User: An arginine sits one residue from the end of this target, elongation factor 1-beta from Nitrososphaerota. How does the starting antibody Fv meet it?

Target: MAKVLMLIRVMPSDETVDLDGLVDKISKGLPEGIELRESKREPIAFGAESLLMAFTMPDEEGHAYALEEYLRSFPEIQEFVTEFVTRI

Starting Fv: VH: QVQLQESGPGLVKPSETLSLTCTVSGGSLRNRFLSWIRQPPGKGLEWIGYIVGDIFRDYNPSLKSRVTISVDTAKNQFSLNLNSVTAADTAVYYCARSATEEDGRGPTEPRLSVWGQGTPVTVSS VL: DIVMTQSPLSLPVTPGEPASMSCRSSQSLVHSNGVTGLDWYLQKPGQSPQLLIYLASNRASGVSDRFSGSGSGTNFTLKISRVEAEDVGVYYCMQNYSGVKTFGPGTKVDIK

Reply: That arginine, Arg87, forms a salt bridge with heavy-chain Glu109, numbering each chain sequentially. Nearby, heavy-chain CDR-H2 lies across the target's strands. All structures and outcomes here are computed, not measured.

User: The starting Fv is the parent, our best design so far. What does light-chain Y97E do?

Reply: Tyr97 rests on the target's Met1 and Ala2. The substitution is predicted to be neutral, so the parent stays. Glutamate only grazes those residues, suggesting that the ring's packing contributes little.

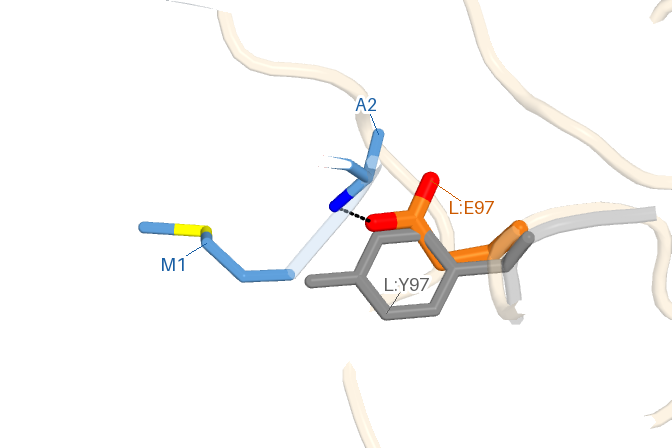
Light-chain Y97E beside target Met1 and Ala2, with the old side chain gray, the new one orange and target residues blue. In every panel, a dashed line is a polar contact in that particular model; a bond that most other predictions lack is treated as absent in the text.

User: And heavy-chain I55R?

Reply: Ile55 packs against target Leu7, Glu38, Lys40 and Leu52. Arginine comes out behind in the prediction and is dropped. It loses Lys40 and forms no salt bridge with Glu38; a long, charged side chain probably suits this leucine-lined patch poorly.

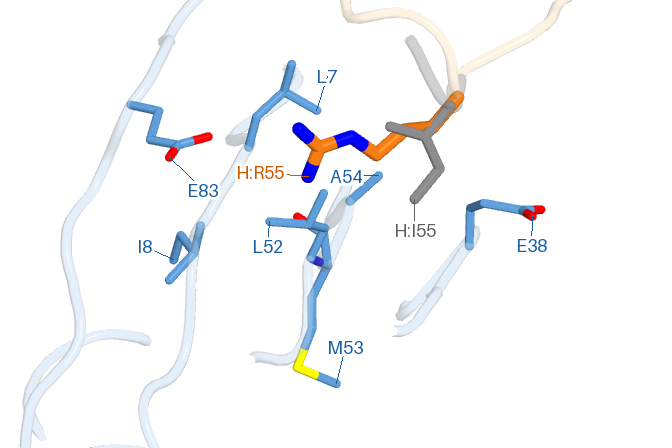
Heavy-chain I55R with target Leu7, Glu38 and Leu52.

User: What about heavy-chain D54N + light-chain V35K?

Reply: Asp54 lies near the like-charged target Glu42, and Val35 touches Arg87. The pair is predicted to be neutral and is not kept. Asn54 makes a backbone hydrogen bond with target Lys40, while Lys35 has no stable contact. A gain and a loss may cancel, or neither may matter.

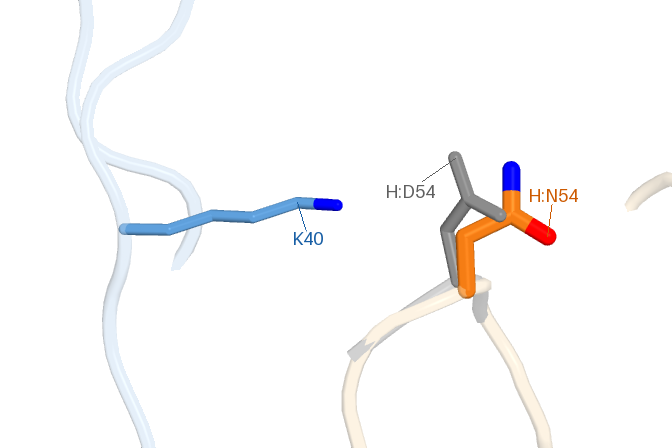
Heavy-chain D54N with target Lys40.

User: How does heavy-chain E109Y fare?

Reply: Glu109 packs against Arg87 as well as pairing with its charge. Tyrosine is predicted to impair binding, so glutamate stays. The ring still touches and hydrogen-bonds to Arg87, but that apparently cannot replace the salt bridge.

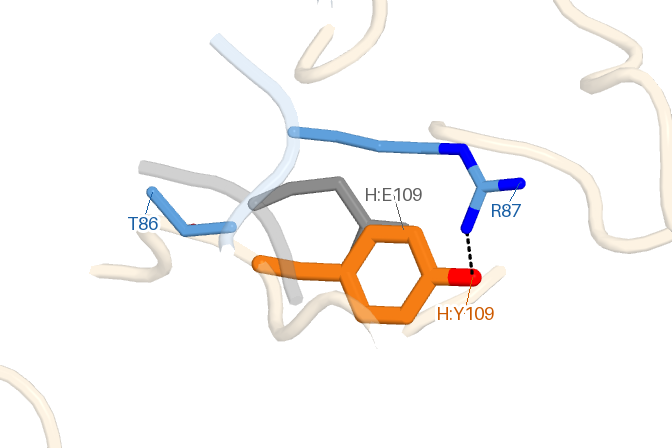
Heavy-chain E109Y with target Thr86 and Arg87.

User: And heavy-chain F56S + light-chain S32P?

Reply: Phe56 covers target Leu5, Arg37, Ala54, Thr56 and Ile88; Ser32 hydrogen-bonds to the backbone of target Asp59. The pair underperforms in silico and is discarded. Ser56 offers only a hydrogen bond to Arg37, and Pro32 trades its bond for packing on target Asp59 and Glu60. Losing the ring is a plausible cause, though this step cannot separate the substitutions.

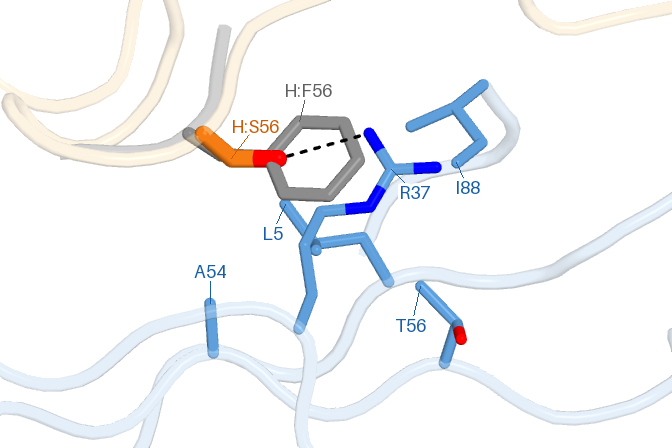
Heavy-chain F56S with target Leu5, Arg37, Ala54, Thr56 and Ile88.

User: What happens with light-chain Y97F?

Reply: This removes the hydroxyl from the tyrosine lying on Met1 and Ala2. The prediction is essentially unchanged, and the parent stands. Phenylalanine keeps only Ala2. Since glutamate is also tolerated, this position seems undemanding.

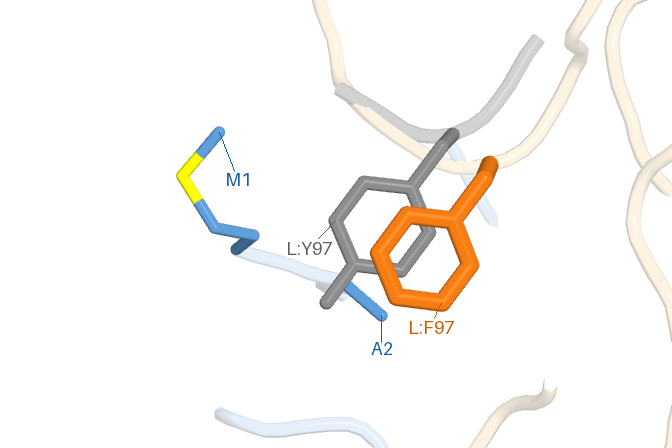
Light-chain Y97F with target Met1 and Ala2.

User: What about light-chain H31L?

Reply: His31 touches target Ala2. Leucine is predicted to bind better, and this design becomes the parent. Leu31 packs against Arg87 instead, perhaps suiting the nonpolar stretch of that side chain. Heavy-chain Arg57 and Asp58 also engage target Arg37, while some other Arg87 contacts disappear, so the benefit may not be purely local.

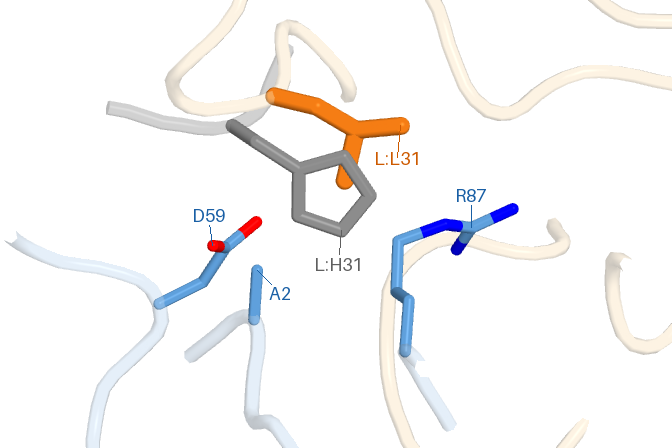
Light-chain H31L with target Ala2, Asp59 and Arg87.

User: And light-chain L31F?

Reply: It puts a ring where leucine meets Arg87. The design is predicted to bind worse, so leucine stays. Phe31 reaches both Ala2 and Arg87, but the newly gained Arg37 contacts vanish. With histidine also trailing leucine, an aliphatic side chain seems to fit better than a ring.

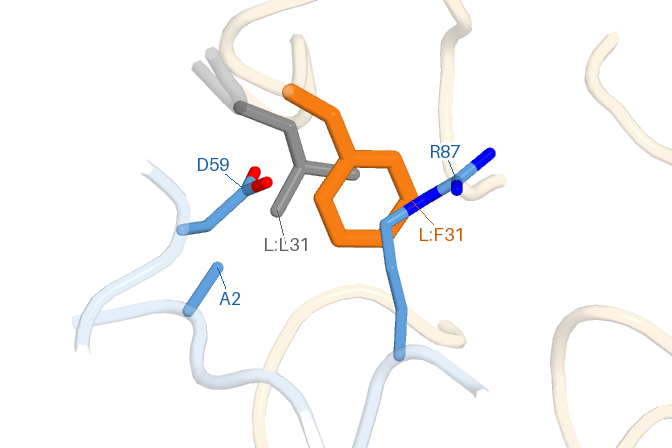
Light-chain L31F with target Ala2, Asp59 and Arg87.

User: What does heavy-chain E109D + light-chain K101R do?

Reply: In the parent, Glu109 forms its salt bridge with Arg87, and Lys101 sits near that same positive charge. The pair comes out ahead in the prediction and is carried forward. Asp109 keeps the bridge and adds packing on Arg87. Arg101 remains near Arg87 but hydrogen-bonds to the backbone of target Ile88. A snugger fit around the target's tail may explain the gain, though neither substitution can be credited alone.

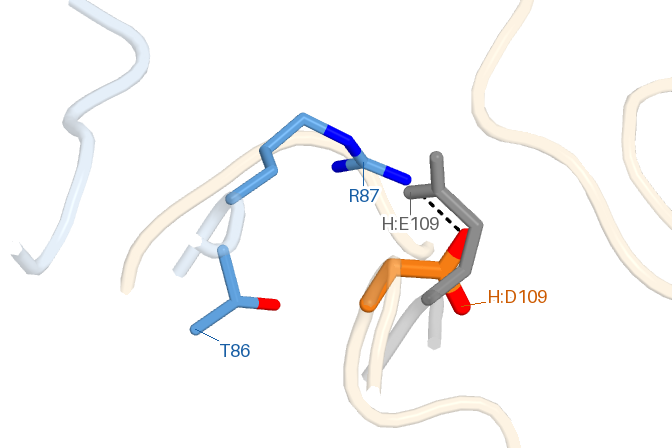
Heavy-chain E109D with target Thr86 and Arg87.

User: And heavy-chain L29M?

Reply: Leu29 has no lasting contact with the target. The substitution is predicted to be neutral and is left out. Methionine makes none either, which probably explains the indifference.

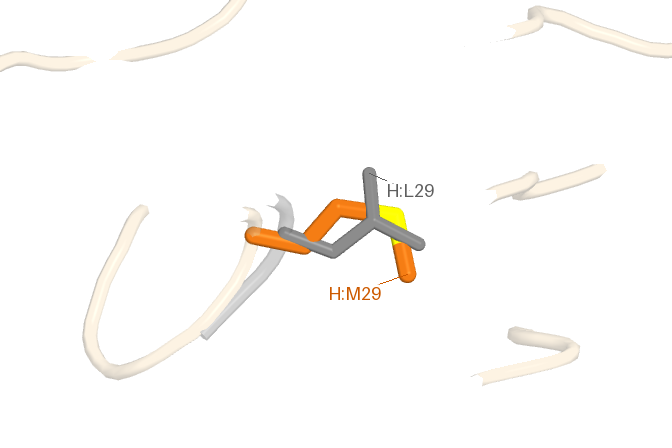
Heavy-chain L29M, with no target residue close enough to draw.

User: How about heavy-chain D58E?

Reply: In the current parent, Asp58 no longer holds a stable target contact. Glutamate is predicted to be deleterious and is set aside. It forms a salt bridge with Arg37, but heavy-chain Pro107 loses its contacts with target Phe84 and Thr86. The new bridge may come at the expense of fit elsewhere.

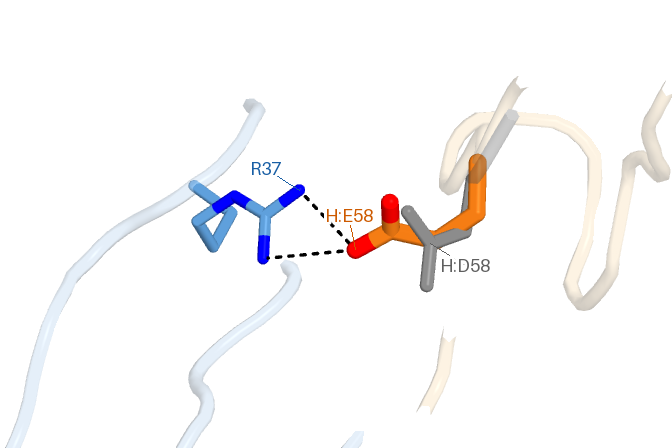
Heavy-chain D58E with target Arg37.

User: What does heavy-chain G53P do?

Reply: Gly53 just brushes target Leu7, Leu52 and Phe84. Proline underperforms in silico, so the parent is retained. Pro53 makes no stable contact, and although heavy-chain Asp54 gains a salt bridge with Lys40, its neighbours Val52 and Ile55 lose Phe84 and Glu38, respectively. Proline's constrained backbone probably reshapes the loop.

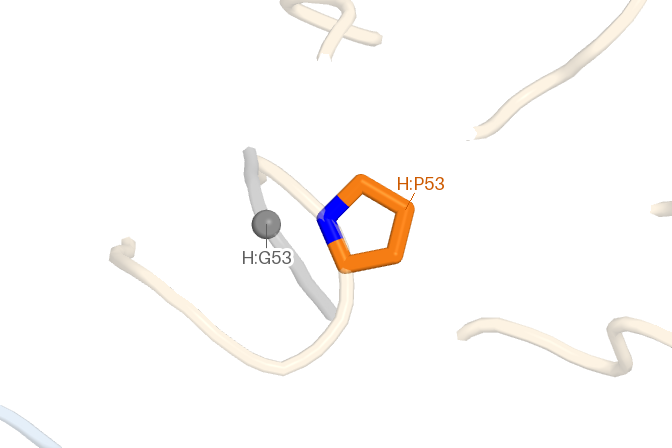
Heavy-chain G53P, with the old binder laid onto the new pose and no target residue close enough to draw.

User: And heavy-chain F56Y?

Reply: This adds a hydroxyl to the ring spanning Leu5, Arg37, Ala54, Thr56 and Ile88. It comes out level in the prediction, and phenylalanine stays. Tyrosine keeps most of that packing and hydrogen-bonds to Arg37. Serine makes such a bond too, so the ring is likely what counts.

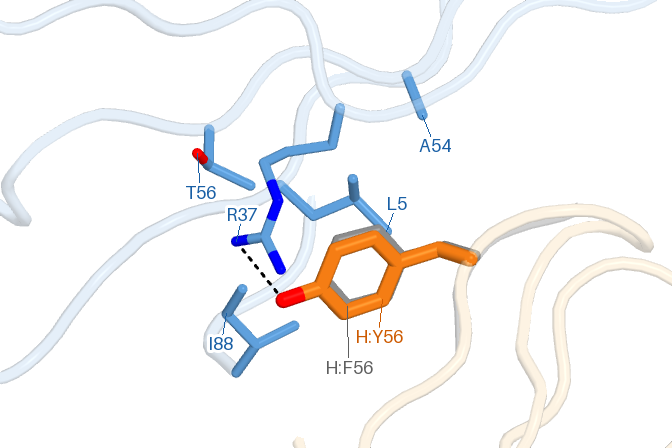
Heavy-chain F56Y with target Leu5, Arg37, Ala54, Thr56 and Ile88.

User: What about heavy-chain G53N?

Reply: Again the parent's glycine only skims Leu7, Leu52 and Phe84. Asparagine is predicted to improve binding, giving a new parent. Asn53 packs on Leu7. Elsewhere, heavy-chain Val52 reaches Leu5, Asp54 makes a backbone hydrogen bond with Lys40, and Asn31 bonds to the backbone of target Glu83. Asparagine may fill spare room while allowing a loop shape that proline cannot adopt.

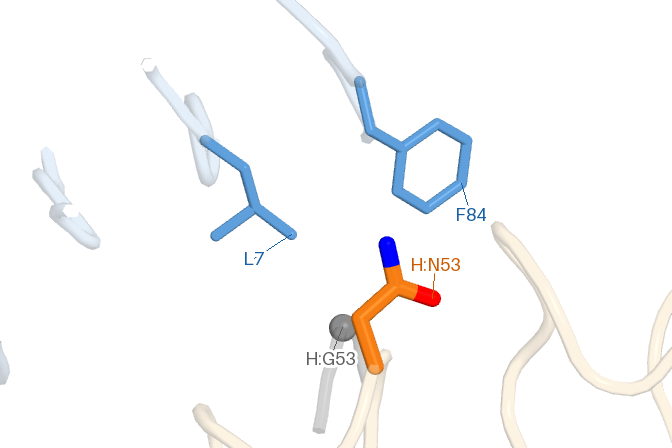
Heavy-chain G53N with target Leu7 and Phe84.

User: And light-chain S32K?

Reply: Ser32 hydrogen-bonds to the Asp59 backbone. Lysine is predicted to be neutral and is not adopted. It packs against Asp59 and forms a salt bridge, apparently an even trade for the serine's bond.

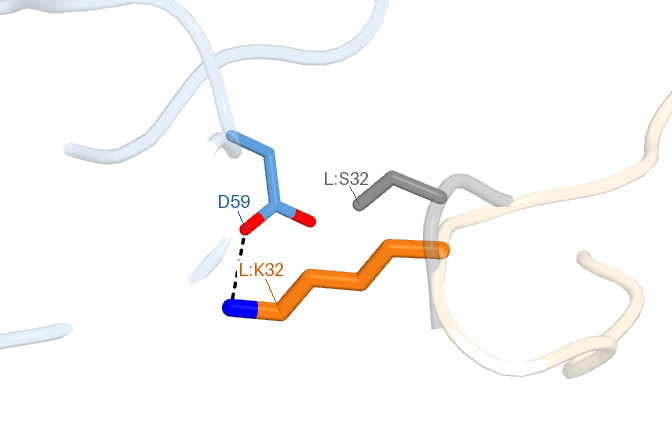
Light-chain S32K with target Asp59.

User: Which design is best overall?

Reply: The one carrying heavy-chain G53N + E109D and light-chain H31L + K101R. It is predicted to bind far better than the start, and its interface is modelled with confidence.

Final Fv: VH: QVQLQESGPGLVKPSETLSLTCTVSGGSLRNRFLSWIRQPPGKGLEWIGYIVNDIFRDYNPSLKSRVTISVDTAKNQFSLNLNSVTAADTAVYYCARSATEEDGRGPTDPRLSVWGQGTPVTVSS VL: DIVMTQSPLSLPVTPGEPASMSCRSSQSLVLSNGVTGLDWYLQKPGQSPQLLIYLASNRASGVSDRFSGSGSGTNFTLKISRVEAEDVGVYYCMQNYSGVRTFGPGTKVDIK

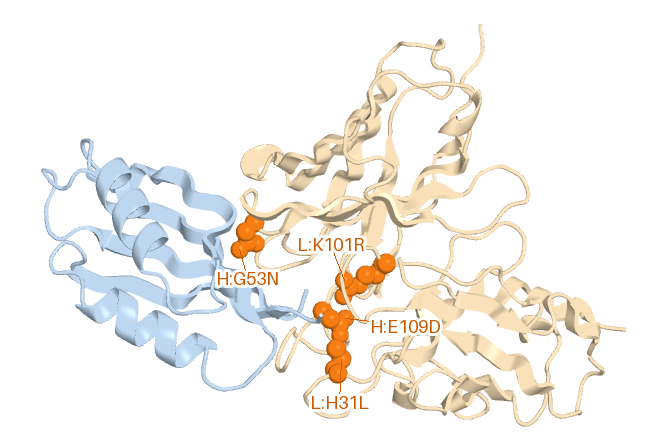
The whole final complex, with the target pale blue, the binder pale orange and side chains that differ from the start as orange spheres.

User: So what does this target want from a binder?

Reply: Around target Arg87, the predictions favor an acidic side chain at heavy-chain 109 and an aliphatic one at light-chain 31. In the final model, heavy-chain Thr108 and light-chain Asn96 and Tyr97 add backbone hydrogen bonds to that arginine.

Across the strands, they favor isoleucine at heavy-chain 55 against target Leu7 and Leu52, an aromatic ring at 56 over Leu5 and Ile88, and asparagine at 53 beside Leu7. Heavy-chain Arg30 and Asp54 form salt bridges with target Glu83 and Lys40, and Phe33 covers Thr86 and Ile88, although no step isolates their contributions. Light-chain 97 tolerates varied side chains, and light-chain 32 takes serine or lysine.

The predictions argue against proline at heavy-chain 53, arginine at 55, glutamate at 58, tyrosine at 109, and rings at light-chain 31. They also favor preserving the overall fit over adding a salt bridge: the new bridges to Arg37 and Asp59 bring no predicted gain by themselves.